A lone tryptophan sits among alanines and glutamates on a helix of our target, a bacterial HicB-like antitoxin domain protein. That helix, some nearby strands and their loops form the site for a 125-residue nanobody.

Target: MKTLNDYMKMSYRMEIVEDKDEGGYVVSYPDLPGCITCGKTIEDAVVNAVDAKKAWIEAALEEGIEIHEPDNLEDYLQMSSTFLHC

Starting nanobody: QVQLQESGGGLVQAGGSLRLSCTTSGFDFEFSFMSWFRQAPGEEREFVGEIGRSSRSTRYADSVKGRFTISRDNAKNTFYLQMNSLKTEDTAVYYCARSLAAGSDLVPERLYSPWGQGTQVTVSS

This is the structural model for those sequences.
Amino acid sequence: MKTLNDYMKMSYRMEIVEDKDEGGYVVSYPDLPGCITCGKTIEDAVVNAVDAKKAWIEAALEEGIEIHEPDNLEDYLQMSSTFLHC
Amino acid sequence: QVQLQESGGGLVQAGGSLRLSCTTSGFDFEFSFMSWFRQAPGEEREFVGEIGRSSRSTRYADSVKGRFTISRDNAKNTFYLQMNSLKTEDTAVYYCARSLAAGSDLVPERLYSPWGQGTQVTVSS
Repeated sequence: MKTLNDYMKMSYRMEIVEDKDEGGYVVSYPDLPGCITCGKTIEDAVVNAVDAKKAWIEAALEEGIEIHEPDNLEDYLQMSSTFLHC
Repeated sequence: QVQLQESGGGLVQAGGSLRLSCTTSGFDFEFSFMSWFRQAPGEEREFVGEIGRSSRSTRYADSVKGRFTISRDNAKNTFYLQMNSLKTEDTAVYYCARSLAAGSDLVPERLYSPWGQGTQVTVSS
């Protein structure tokens, strides 16, 4: 049985989109449905997103809701060692 | 500290309208998603609607679609619930809450914090 700490160590991708109309940034996790936040700066938005991920996973564990695991980081990169350097 | 306070509740006849306000402090309201909930006596707390940063980012429970509208005024750190065509079944205590993450499921109460103290809305026939 995986714990909050186990999930927090996993490589969940963040998608960050600038809101050109109203300012600030929206952050979502493709593998955690309904885990969306925003912030005034990229820094604020990411800090808020990490806090939201923790709260989301805690809620899911408490309620018995399925938690998807992300693709392995190595599989995601799918690159030779020489250009892992993006 | 972080605070939410609802106001504008009261007694209204069926078919009437009310506007609720939720005044906030102690957090970055402009960059927060906000929600309205309601609870009738003996019932579980029910999602009413949610607003994101833009007025285009609203969603509503089916039971209130077309009758209720959520709006926000970031300069006043306040968001609103305009309730039109009220029915007796809309009678409840209405609560505002900050969404910790834009929820895909209304069940996990811990995804909302903090919560307001509530304001009573009573719709008479």

Every structure and binding effect here is predicted by computation, not measured. All mutations are in the binder, and numbering runs sequentially along each chain.

Does R53->S strengthen, weaken or preserve binding? Prediction: it weakens binding greatly. In CDR2, R53 forms a salt bridge with target D19, hydrogen-bonds to the backbone of E22 and G23, and rests against C38. Serine is probably too short to do this, though the variant cannot be placed reliably on the target.

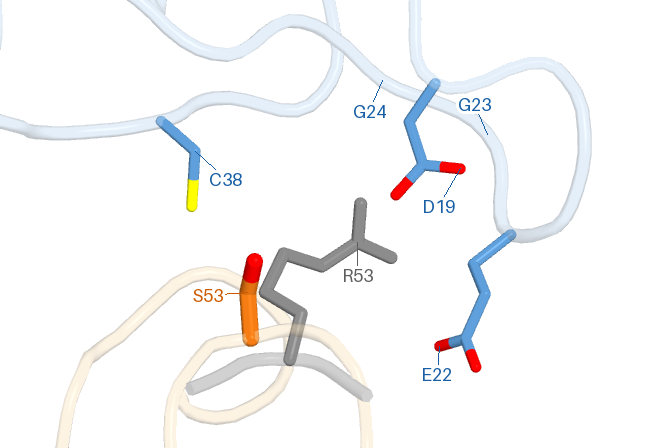
R53->S laid onto the earlier pose, with the old side chain gray, the new one orange, and target residues including D19 and C38 blue. In every panel, a dashed line is a polar contact in that particular model; a bond that most other predictions lack is treated as absent in the text.

Does R53->H + A102->W weaken the interaction? Prediction: no, it is essentially unaffected. H53 hydrogen-bonds to target D19 and the G23 backbone. In CDR3, W102 leans on target I36, while its backbone hydrogen bond moves from I36 to G34. Either mutation could mask the other, and neither is kept.

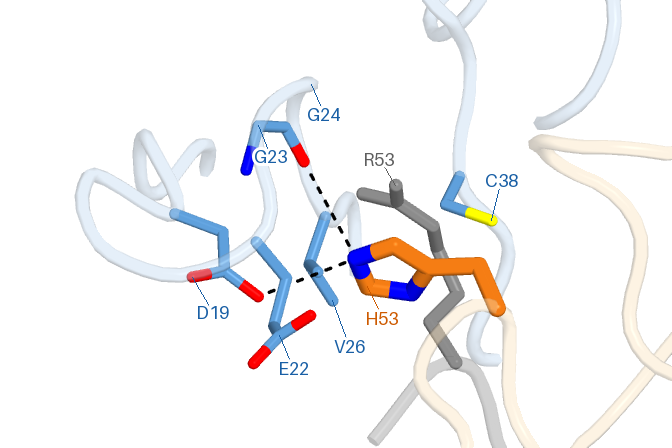
R53->H beside target D19, G23 and C38.

How does R53->K affect recognition of the target? Prediction: recognition improves. Lysine keeps the salt bridge to target D19 and the contacts with G23 and C38, giving up the bond to the E22 backbone. The contacts alone do not explain the gain. K53 joins the running best.

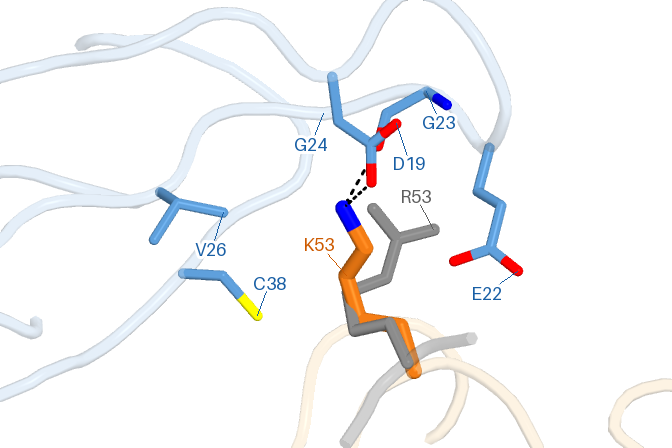
R53->K beside target D19, E22, G23 and C38.

Would the R110->A variant be preferred over the running best? Prediction: no, the running best binds better. R110 in CDR3 lies against the target helix and forms salt bridges with E58 and E62. Alanine cannot pair with these acids, a plausible cost, although the variant's placement is uncertain.

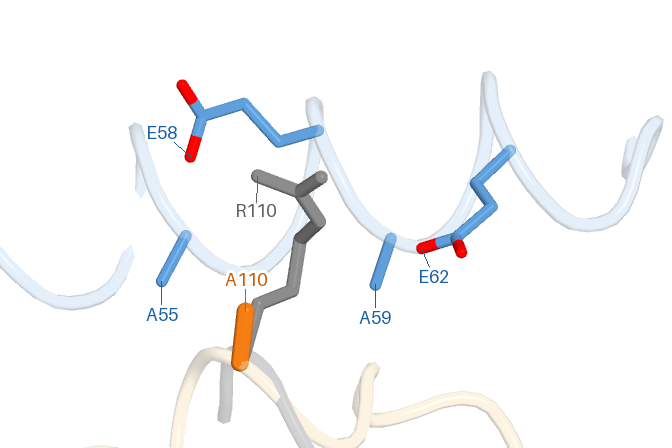
R110->A laid onto the earlier pose, near target E58, A59 and E62.

Can K53->S + R110->S out-bind the running best? Prediction: no, it falls far short. The variant removes the positive charges facing target D19, E58 and E62, and no dependable model of the complex emerges. Each mutation's share of the loss is unknown.

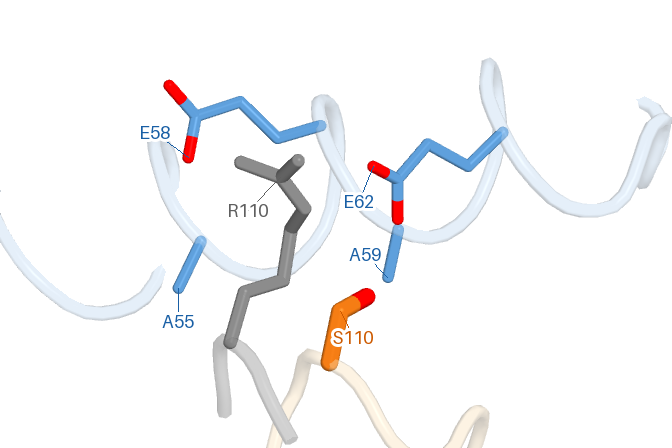
R110->S near target A55, E58, A59 and E62.

Does P108->S strengthen, weaken or preserve binding? Prediction: it strengthens binding. This CDR3 proline touches target A59. Serine keeps that contact, hydrogen-bonds to E62 and bonds through its backbone to E63, probably helped by the backbone NH that proline lacks. Binder V107 also gains a backbone bond to target E63, and binder R56 a salt bridge to target E22. S108 is carried forward.

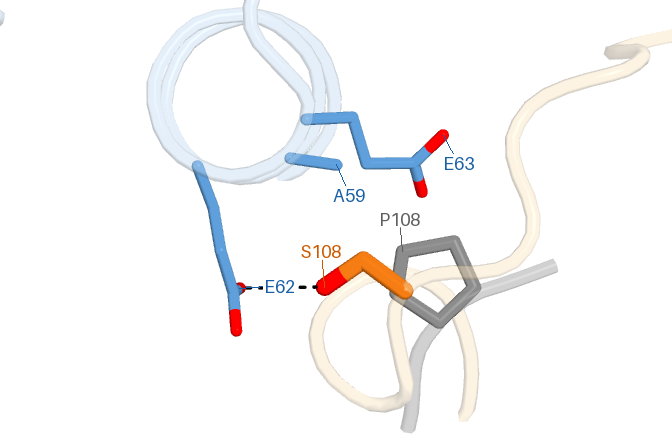
P108->S beside target A59, E62 and E63.

Does S104->G weaken the interaction? Prediction: no, it is about the same. S104 in CDR3 sits against target G34, which glycine only grazes. That contact seems to matter little, and the running best keeps its serine.

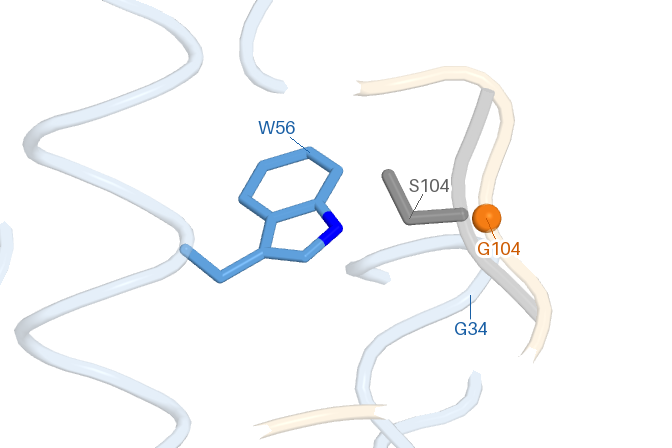
S104->G near target G34 and W56.

What does K53->S + S104->G do to recognition? Prediction: recognition suffers. S53 loses the links to target D19 and G23 and scarcely reaches C38, while binder R56 loses its bridge to target E22. Since S104->G alone is neutral, losing the lysine is the likely cause.

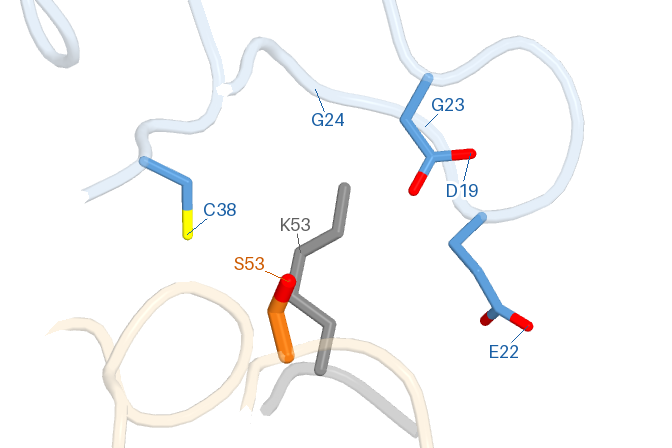
K53->S near target D19, G23 and C38.

Would R56->Y be preferred for engaging the target? Prediction: no, neither version binds better. Tyrosine at this CDR2 position gives up the salt bridge to target E22 and finds no lasting partner, while binder K53 now touches E22. The bridge looks dispensable.

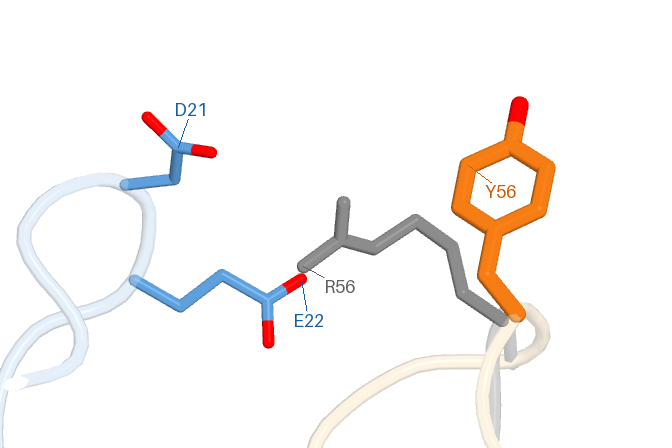
R56->Y near target D21 and E22.

Can F31->D + L111->Q out-bind the running best? Prediction: no, it falls short by a wide margin. F31 in CDR1 covers target G23, G24, C38, G39 and K40, and L111 in CDR3 covers target A55, W56 and A59. Polar replacements probably suit these largely nonpolar surfaces poorly, but the variant has no trustworthy pose and the effects cannot be separated.

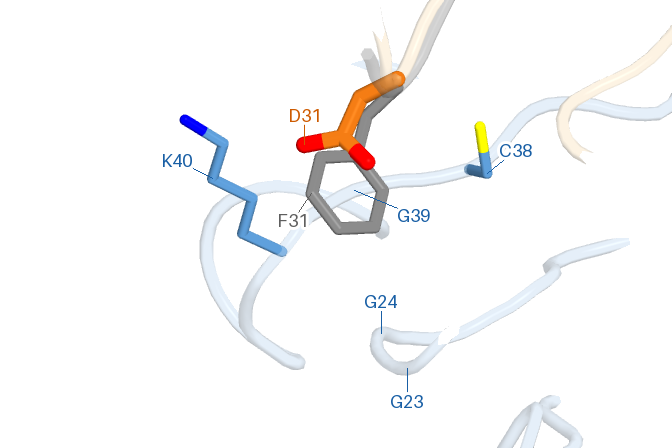
F31->D near target G23, G24, C38, G39 and K40.

Is binding strengthened, weakened or preserved by S108->L? Prediction: weakened. Leucine still touches target A59 and E63, but the hydrogen bonds to E62 and E63 disappear. Binder L106 and V107 also lose their hold on target E63. This acidic end of the helix seems to prefer a small hydrogen-bond donor to greasy bulk.

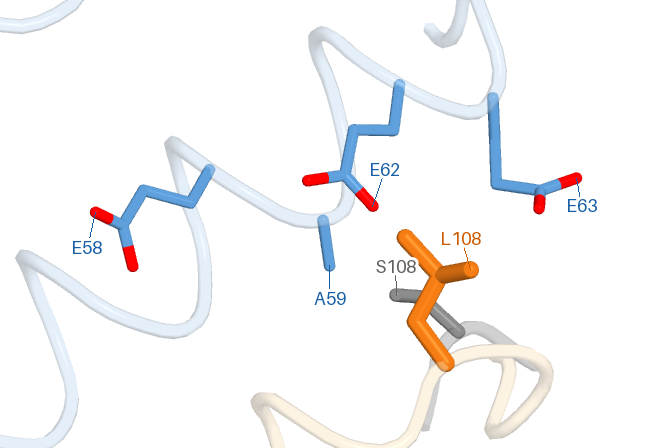
S108->L beside target A59, E62 and E63.

Does S104->T weaken the interaction? Prediction: no, it hardly changes. Threonine rests on target G34 just as serine does, and its extra methyl group finds no new partner.

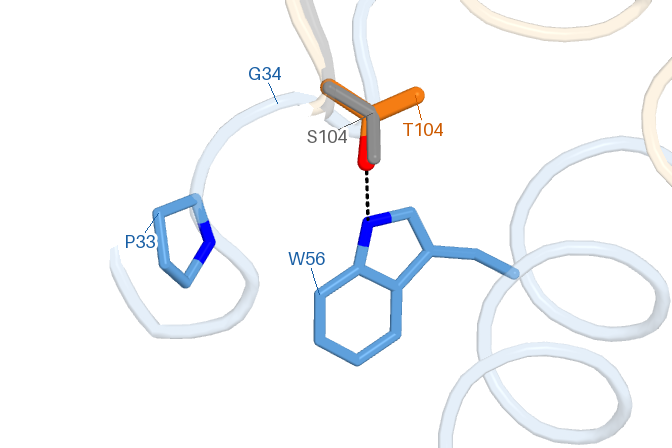
S104->T near target P33, G34 and W56.

How does recognition respond to F31->I? Prediction: it suffers. Isoleucine retains target C38, G39 and K40 but leaves G23 and G24. Glycines expose their backbone, which a flat ring probably covers better than a branched chain. Elsewhere, binder F33 and R56 lose target T37 and E22 respectively, and a new salt bridge from binder D28 to target K40 apparently fails to compensate.

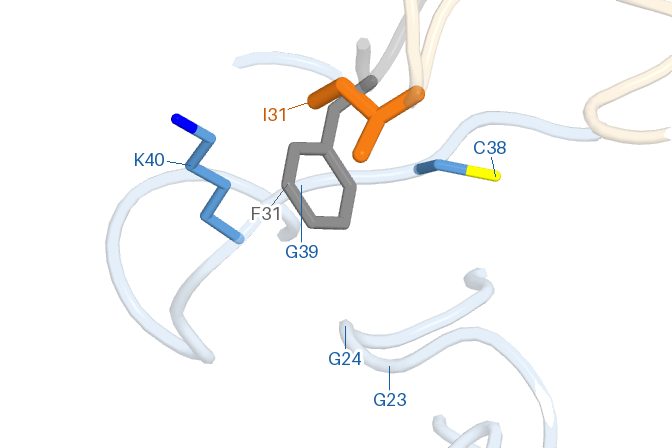
F31->I beside target G23, G24, C38, G39 and K40.

Would R56->S be preferred over the running best? Prediction: no, they bind about equally. Serine drops the bridge to target E22 and makes no stable contact of its own, again suggesting that this charge pair adds little.

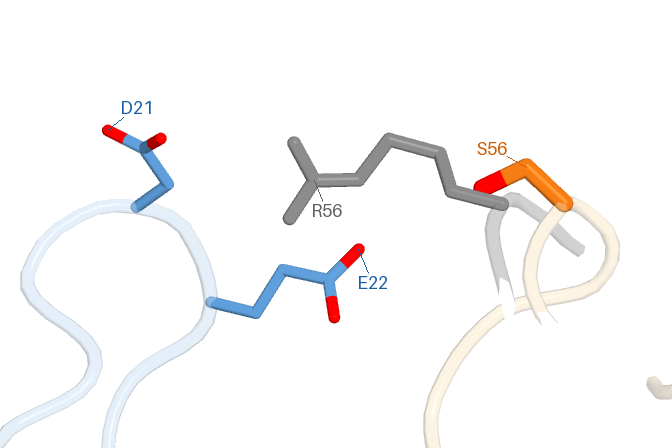
R56->S near target D21 and E22.

Can R56->I out-bind the running best? Prediction: no, it ties. Hydrophobic isoleucine cannot pair with target E22 as arginine does, and it settles against nothing else on the target.

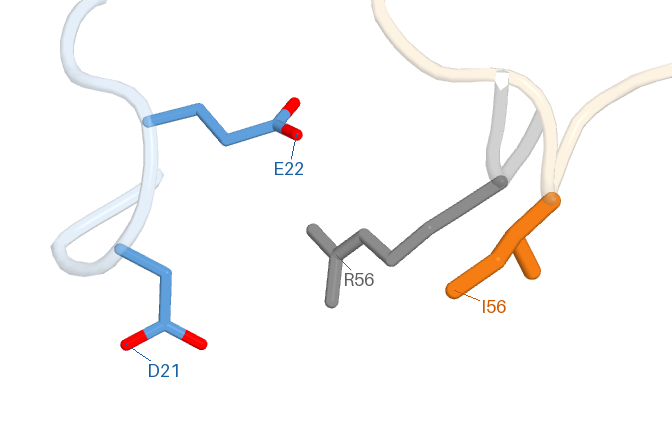
R56->I near target D21 and E22.

Does R56->Q strengthen, weaken or preserve binding? Prediction: it preserves binding. Glutamine could in principle replace the bridge to target E22 with a hydrogen bond, yet it makes no persistent contact. Position 56 appears broadly tolerant, and arginine stays.

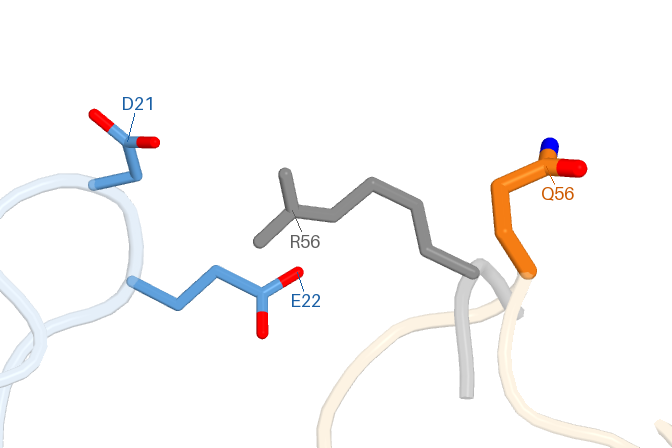
R56->Q near target D21 and E22.

Does A101->Q weaken the interaction? Prediction: yes, it does. A101 in CDR3 nestles against target C35. Glutamine only brushes G34 through T37, A52 and W56, and binder L111 loses contact with target W56. A long polar side chain may fit poorly in this mostly nonpolar spot.

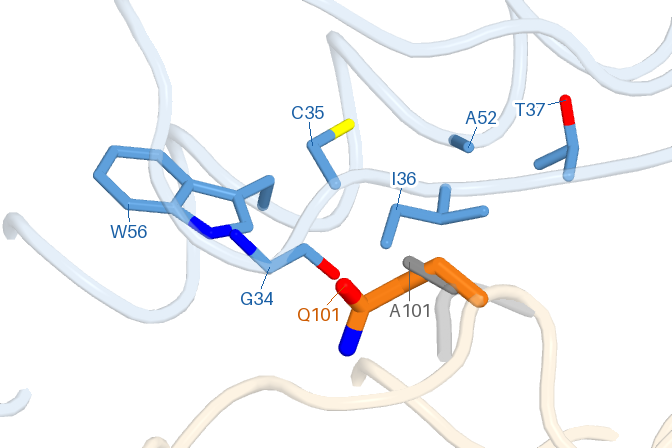
A101->Q among target C35, I36, A52 and W56.

What does R110->A do to recognition now that the binder carries S108? Prediction: recognition looks essentially the same. Alanine loses the salt bridges to target E58 and E62 and merely skims the helix. The same mutation is costly alongside binder P108, so the hydrogen bonds that come with S108 may make arginine less necessary. R110 is retained.

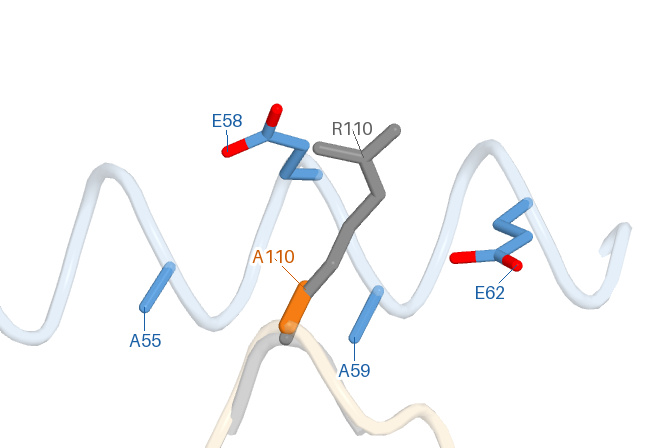
R110->A near target A55, E58, A59 and E62.

Would A101->V + G103->F be preferred over the running best? Prediction: yes, it binds far better. V101 keeps target C35 and reaches A52 and W56. F103, also in CDR3, has no consistent target contact, where glycine grazes G34. Binder A102 gains packing against target I36, while binder F33 and S104 lose target T37 and G34 respectively. Valine filling a nonpolar hollow is a tempting explanation, but phenylalanine could reshape the loop, and neither is tested alone. Both are kept.

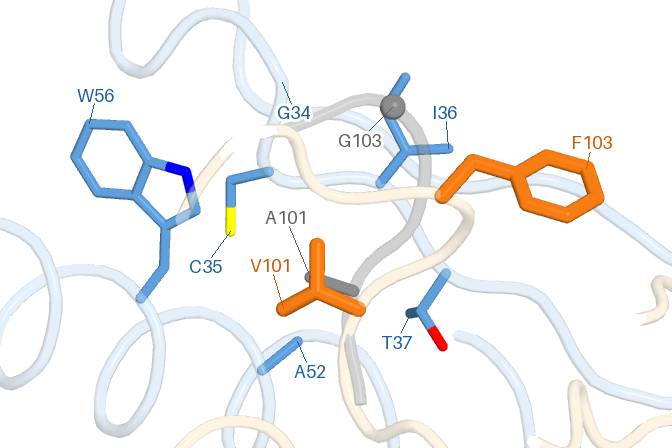
A101->V + G103->F near target G34, C35, A52 and W56.

The overall best carries R53->K + A101->V + G103->F + P108->S and is predicted to bind far better than the starting nanobody, with a confidently modelled interface.

Final nanobody: QVQLQESGGGLVQAGGSLRLSCTTSGFDFEFSFMSWFRQAPGEEREFVGEIGKSSRSTRYADSVKGRFTISRDNAKNTFYLQMNSLKTEDTAVYYCARSLVAFSDLVSERLYSPWGQGTQVTVSS

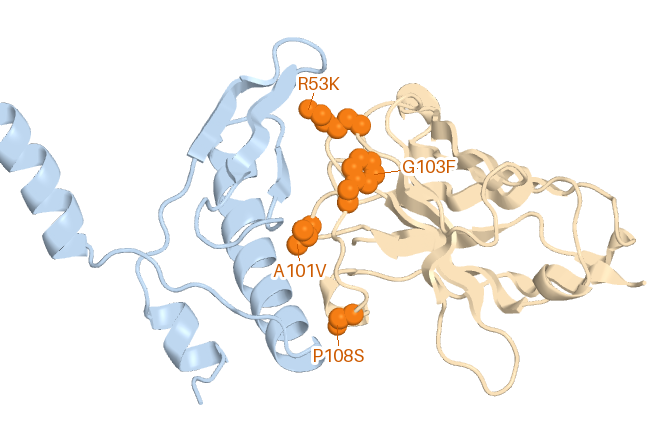
The final complex, with the target pale blue, the binder pale orange and side chains that differ from the start as orange spheres.

So what does this target want? Around its strands, the predictions favor an aromatic ring at binder position 31 to cover the glycine-rich patch, and a side chain at 53 that can bond to target D19, with lysine the best of those tried. Binder A102 adds a backbone hydrogen bond to target I36.

Along the helix, they favor a small hydrogen-bonding residue at binder position 108, facing target E62 and E63, and a compact hydrophobic valine at 101 against target W56, accompanied by phenylalanine at 103. Binder L100, L106 and L111 cover the helix's nonpolar face in the final model, though none is tested alone. Binder R110 pairs with target E62 but seems optional once serine occupies 108.

Binder positions 56 and 104 tolerate every replacement tried alone. The predictions argue against serine at 53, losing the ring at 31, glutamine at 101, leucine or proline at 108, and making 31 and 111 polar together.